Side chain substitutions in a minibinder for C-phycocyanin

The target is the C-phycocyanin beta subunit from Synechococcus elongatus.

Target sequence: TFDAFTKVVAQADARGEFLSDAQLDALSRLVAEGNKRIDTVNRITGNASSIVANAARALFAEQPSLIAPGGNAYTNRRMAACLRDMEIILRYVTYAVFTGDASILDDRCLNGLRETYLALGVPGASVAEGVRKMKDAAVAIVSDRNGITQGDCSAIISELGSYFDKAAAAVA

Starting binder: MSKEVLDAMDEVVDAKTKKERKEALFRTVAVAYEEGISIIEAHMALAPLGDDPKKKKNMKKHIKKLRKQ

This is the structural model for those sequences.
Amino acid sequence: TFDAFTKVVAQADARGEFLSDAQLDALSRLVAEGNKRIDTVNRITGNASSIVANAARALFAEQPSLIAPGGNAYTNRRMAACLRDMEIILRYVTYAVFTGDASILDDRCLNGLRETYLALGVPGASVAEGVRKMKDAAVAIVSDRNGITQGDCSAIISELGSYFDKAAAAVA
Amino acid sequence: MSKEVLDAMDEVVDAKTKKERKEALFRTVAVAYEEGISIIEAHMALAPLGDDPKKKKNMKKHIKKLRKQ
Repeated sequence: TFDAFTKVVAQADARGEFLSDAQLDALSRLVAEGNKRIDTVNRITGNASSIVANAARALFAEQPSLIAPGGNAYTNRRMAACLRDMEIILRYVTYAVFTGDASILDDRCLNGLRETYLALGVPGASVAEGVRKMKDAAVAIVSDRNGITQGDCSAIISELGSYFDKAAAAVA
Repeated sequence: MSKEVLDAMDEVVDAKTKKERKEALFRTVAVAYEEGISIIEAHMALAPLGDDPKKKKNMKKHIKKLRKQ
């Protein structure tokens, strides 16, 4: 059962009325936005491995010292941890897009992350660049009109970009 | 999960002050990171414990369970 439908019914019930045209129109807009959000998340999730791998590959090509002796991603174990962090950031961005709200991304993923990276010698500016590369890939994927999304998604795509920007700023 | 990581996690749970807990948390994340565990993943598991007795008790049970694996 949709919580939004229950709330609208409660309002109508309080007045002893059938649902109004305005209430039904508002619910219709909510459902349409929800469909766009589901499609956006689905397309990112279906490409998550490639988004992470390609962003990391490009980052390391631009900053090869990260994977050389003394670099933060030097060793298979350090590389795996780096890729996992990127994947977690991407996943929490998809949660934020789905809900239309950055709070879960902020509270569960980004809170305290800059301080932790500093304490462990992780170069925050490099992480931020990796996040920006994931942004570019994700935006490109969801902007491709070959998906199943109908209608204009430009507002949701801009919102998606803003969550990546928030994550990059949080670790920079 | 290695004994070293589990021992470090016990230090977070057993910490008696905020300073002690923060230091133990950083050590645990550092040990986990050396073993290839994600920094975000380790931090998310341990940072919410704070001084909450229920969360600490539940984490102790979980650590015991992990040691048996």

All structures and binding changes described here are computational predictions, with no measurement to confirm them.

Design 1. The binder's loop residue S38 rests against target R84 and hydrogen bonds to D85. What does S38A do? Prediction: It destabilizes the complex, and no reliable binding pose emerges. Losing the hydroxyl that bonds to D85 is the likely cause.

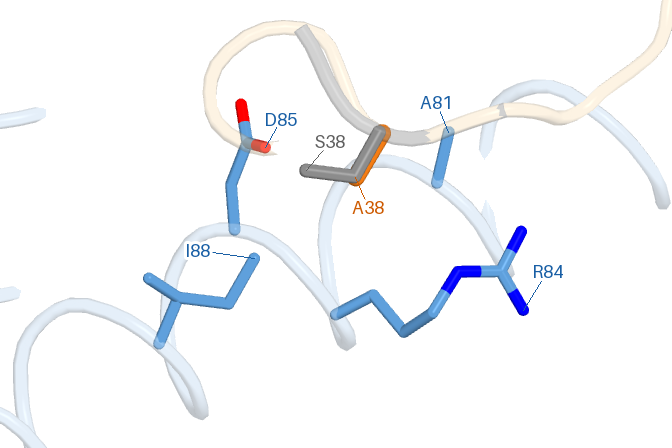
S38A near target R84 and D85, with the old side chain gray, the new one orange and target residues blue. The close-ups each come from a single predicted structure, whose polar contacts are dashed; the text counts only contacts that most of the models share.

Design 2. Binder I40, in helix 3, touches target I88, I89, C109, L113 and D85, and its backbone bonds to D85. How does I40R fare? Prediction: The complex is greatly destabilized, its pose uncertain. A long, charged side chain probably fits poorly in this largely hydrophobic patch.

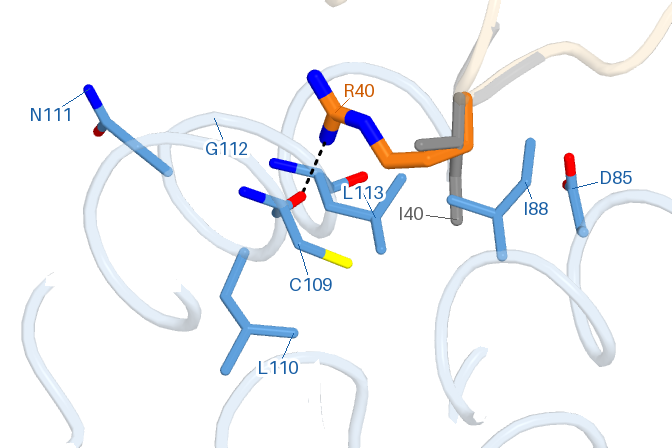
I40R beside target D85, I88, C109 and L113.

Design 3. In binder helix 2, A30 only grazes target L120. What follows from A30M? Prediction: Destabilization. Methionine packs against L120, but despite gains elsewhere, binder V29 loses L120 and F26 loses target A119. The added bulk may nudge the helix away.

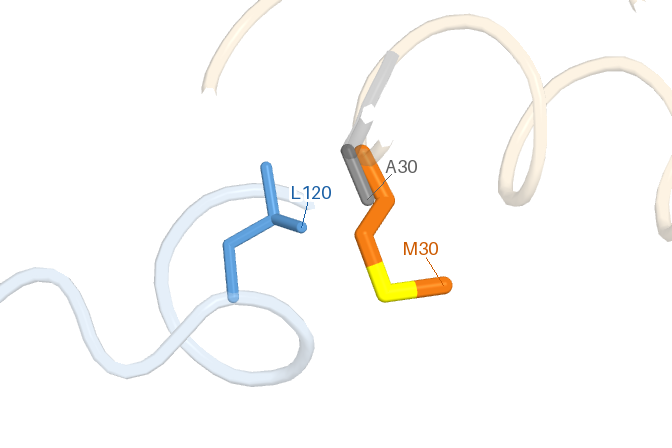
A30M next to target L120.

Design 4. Binder Y33 hydrogen bonds to target N72 and lies against R78, A81 and V122, while binder E34 forms a salt bridge with R78. What about Y33L with E34A? Prediction: The pair destabilizes the complex and leaves no dependable pose. Losing the ring, its hydroxyl or the neighboring charge could each be responsible.

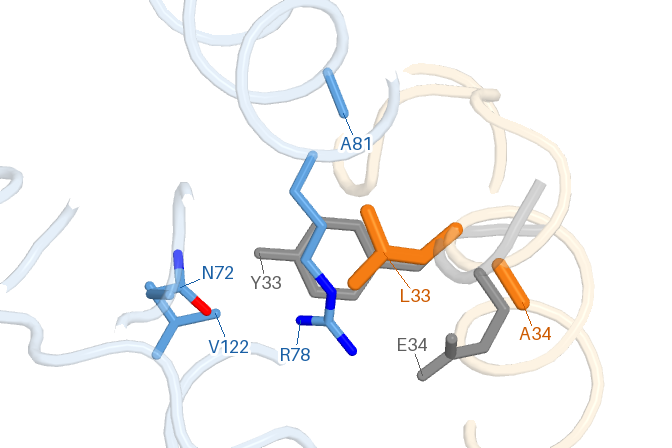
Y33L and E34A near target N72, R78, A81 and V122.

Design 5. What if Y33W alone replaces that tyrosine and its bonds to target N72? Prediction: This stabilizes the complex and becomes the parent, the design on which further substitutions build. W33 gives up the hydrogen bonds but contacts target N72, R78, L120 and V122, and binder H43 gains a bond to the backbone of target N111. Broad aromatic packing seems to outweigh the hydroxyl.

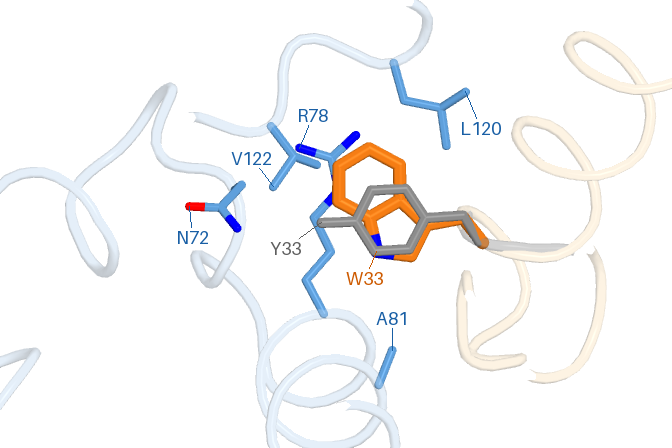
Y33W among target N72, R78, L120 and V122.

Design 6. Binder F26 lies on target E115, T116 and A119, and binder S38 meets A81, R84 and D85. How do F26K and S38A act together? Prediction: They destabilize the complex. The binder sits differently, with neither new residue in lasting contact. S38A was already unfavorable alone, so lysine's share is unclear.

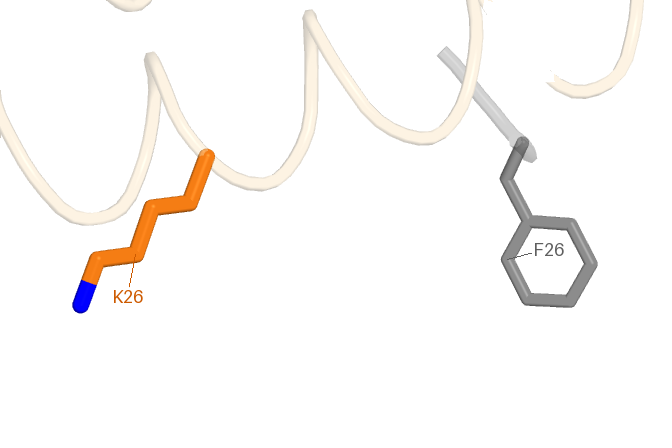
F26K, with the old binder overlaid on the new pose and no target residue close enough to draw.

Design 7. What happens when S38I replaces the serine beside target A81, R84 and D85? Prediction: A large destabilization follows, and the binder cannot be placed reliably. Isoleucine lacks the hydroxyl, as alanine does, and its branched bulk probably adds crowding.

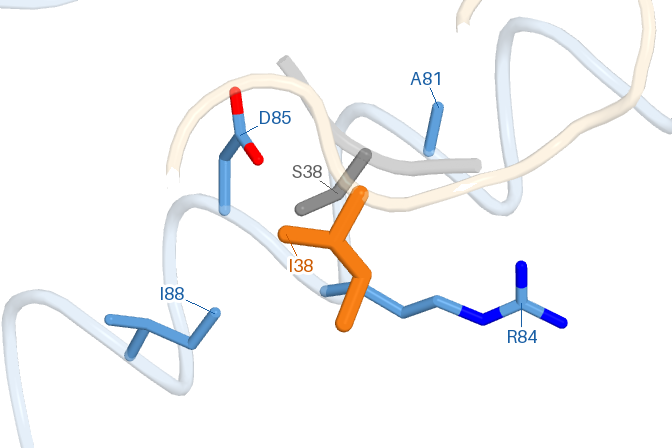
S38I near target A81, R84, D85 and I88.

Design 8. What comes of F26W, which enlarges the binder's ring over target E115, T116 and A119? Prediction: Stability is essentially unchanged, and the parent keeps F26. Tryptophan touches the same residues, suggesting that its extra area finds little use.

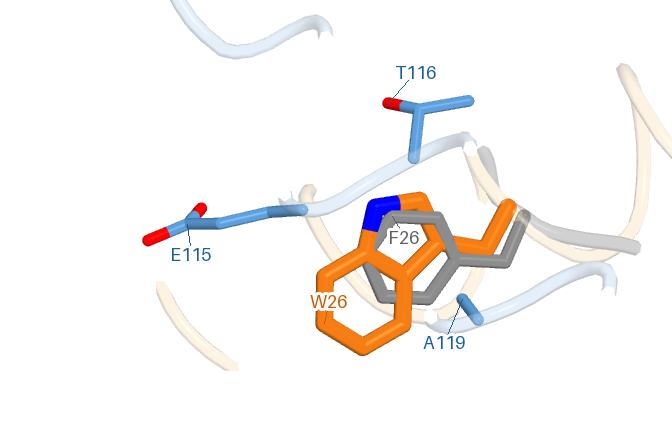
F26W against target E115, T116 and A119.

Design 9. Neither D10 in binder helix 1 nor V31 in helix 2 consistently touches the target. What do D10E and V31L do? Prediction: Together they stabilize the complex, and both join the parent. They remain off the interface, although binder A30 now packs against target L120. Both new residues favor helices and may steady the fold, but the contacts offer no clear explanation.

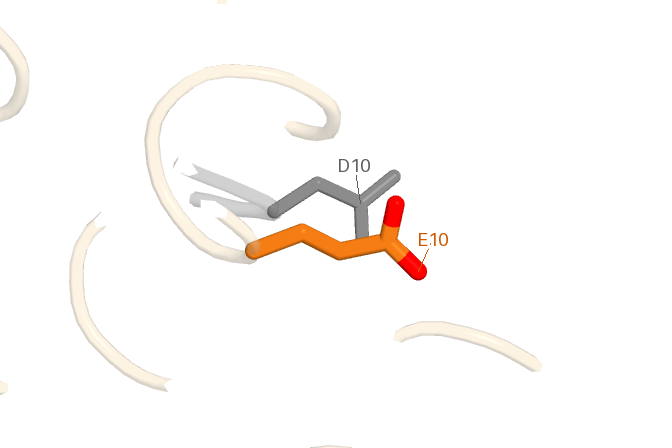
D10E, with no target residue close enough to draw.

Design 10. F26Y adds a hydroxyl to the binder's ring on target E115, T116 and A119. What is the effect? Prediction: The complex is stabilized, and Y26 is carried forward. Its partners are unchanged, so contacts do not explain the gain. A polar tip might suit this partly polar surface.

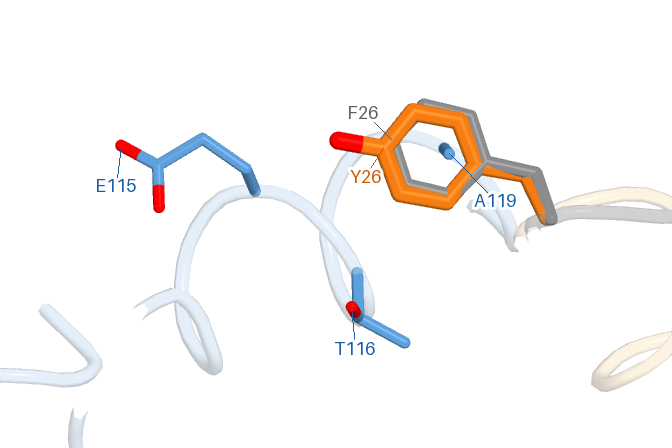
F26Y against target E115, T116 and A119.

Design 11. Binder W33 covers target N72, R78, L120 and V122, and binder E41 forms a salt bridge with R84. Where do W33E and E41D lead? Prediction: They strongly destabilize the complex. D41 keeps its salt bridge, but E33 only brushes the target, and binder E34 loses its bridge to R78. Lost aromatic packing is a plausible cause, though neither substitution is tested alone.

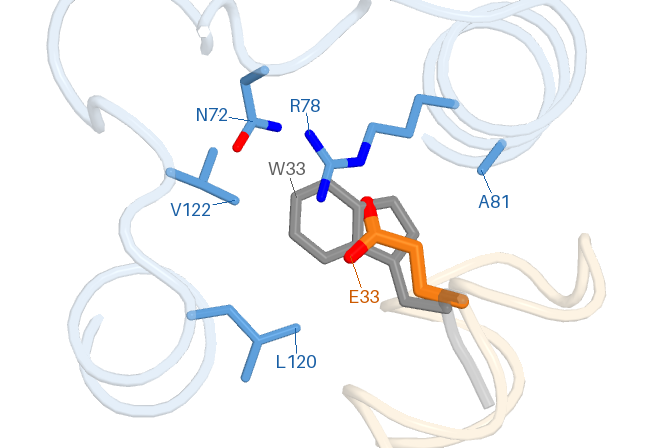
W33E near target N72, R78, A81 and L120.

Design 12. Binder Y26 rests on target E115, T116 and A119, and W33 on the patch around target R78 and L120. What about Y26Q with W33E? Prediction: The complex is much less stable, with no trustworthy pose. Flexible polar side chains probably cannot replace the flat surfaces of both rings.

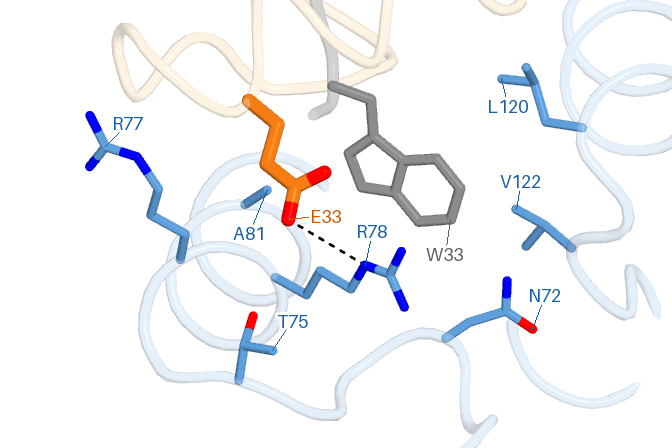
W33E with target N72, R77, R78 and L120.

Design 13. K54 and K56, in binder helix 4, make no sustained target contact. How do K54E and K56R fare? Prediction: They stabilize the complex slightly, and both enter the parent. Neither new residue engages the target, so contacts leave this unexplained. Altered surface charge is one possibility.

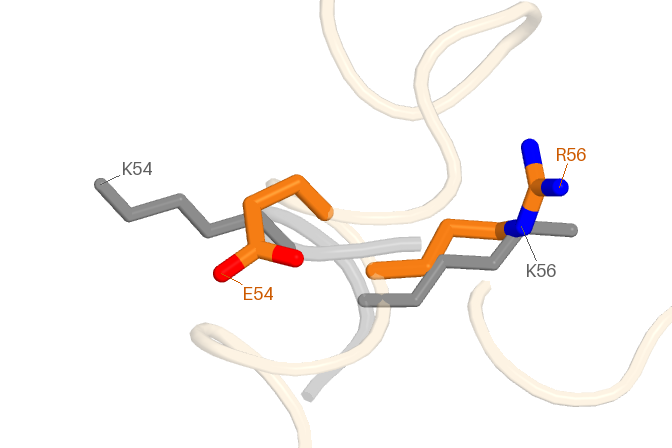
K54E and K56R, with no target residue within drawing range.

Design 14. I40G removes the binder side chain that meets target D85, I88, I89, C109 and L113. What results? Prediction: Stability stays about level, and the parent retains I40. Glycine loses the packing but keeps the backbone bond to D85, while binder M44 picks up I88. This suggests that I40R suffers more from adding arginine than from removing isoleucine.

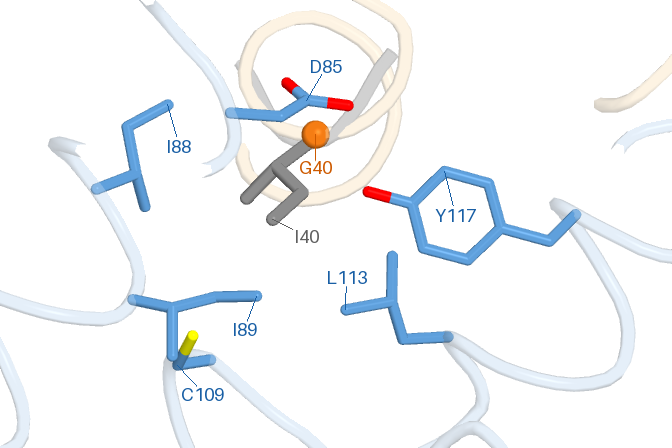
I40G beside target D85, I88, I89, C109 and L113.

Design 15. Binder loop residue I37 just skims target A81. What does I37M change? Prediction: The complex is about as stable as before, so I37 stays. Methionine also makes only glancing contact with A81, which probably explains the indifference.

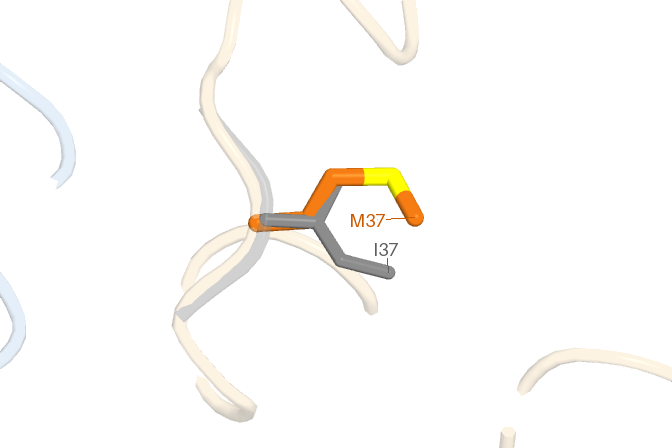
I37M, with no target residue near enough to show.

Design 16. In binder helix 3, H43 hydrogen bonds to target T116 and the N111 backbone, and packs against G112, L113 and T116. How does H43Q compare? Prediction: It destabilizes the complex. Glutamine preserves both bonds but loses G112 and L113, and binder Y26 and V29 also shed contacts. The ring's shape appears to matter alongside its bonding.

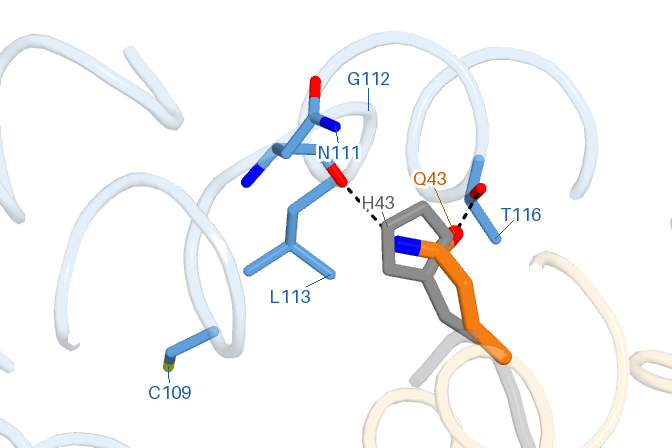
H43Q near target N111, G112, L113 and T116.

Design 17. Binder H43 bonds to target N111 and T116, and its neighbor M44 touches target Y92. What do H43F and M44A bring? Prediction: The complex is greatly destabilized. F43 lies against target G112 and T116 without hydrogen bonds, while A44 loses Y92 and scarcely reaches R108. Both losses may contribute.

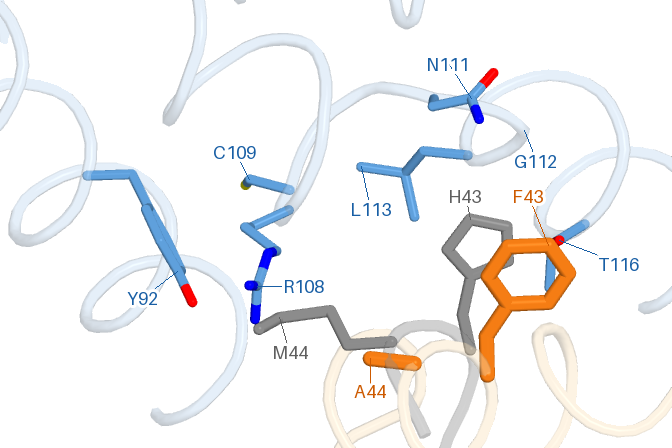
H43F and M44A near target Y92, R108, N111 and T116.

Design 18. Binder S38 and I40 both bond to target D85, with I40 also packed near target I88 and C109. What is the effect of S38W with I40Y? Prediction: They destabilize the complex severely, and no convincing pose is found. Two large rings probably crowd the approach to D85, though their effects cannot be separated.

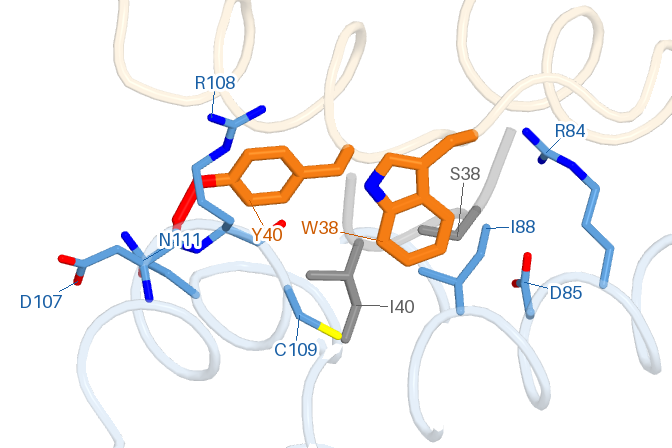
S38W and I40Y near target R84, D85, I88 and C109, with the old binder overlaid on the new pose.

The best overall is design 13, which carries D10E, F26Y, V31L, Y33W, K54E and K56R. It is predicted to form a far more stable complex than the starting binder.

Final sequence: MSKEVLDAMEEVVDAKTKKERKEALYRTVALAWEEGISIIEAHMALAPLGDDPEKRKNMKKHIKKLRKQ

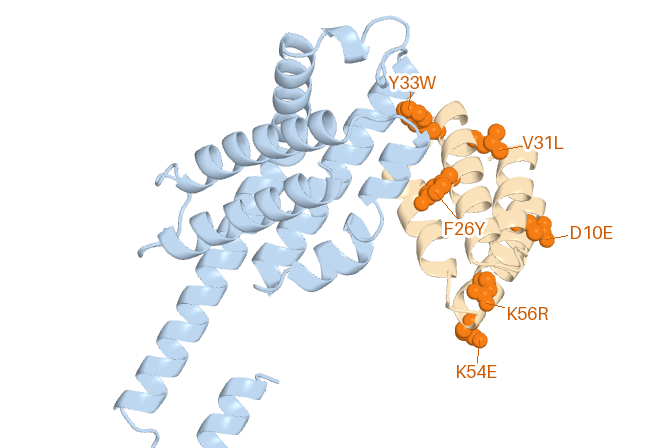
The final complex, with the target pale blue, the binder pale orange and side chains that differ from the start as orange spheres.

On binder helix 2, the predictions favor two aromatic residues: tryptophan at 33, spread across target N72, R78, L120 and V122, and tyrosine at 26, over target E115, T116 and A119. Between them, alanine suits position 30 better than methionine, apparently leaving room for binder V29 to reach L120. Binder E34 and E41 pair with target R78 and R84, although their individual worth is untested.

In the loop and helix 3, the models favor a small hydrogen-bonding serine at 38, which joins the backbone of binder I39 and I40 around target D85. At 43 they favor histidine, which offers both ring packing and bonds to target N111 and T116. Position 40 tolerates losing its side chain, and substitutions away from the interface can also help.

The changes predicted to weaken binding, and so to avoid, are removing the hydroxyl at 38, putting arginine at 40, crowding 38 and 40 with large rings, and trading histidine 43 for glutamine. Every combination that removes a ring at 26 or 33 is also predicted to destabilize the complex.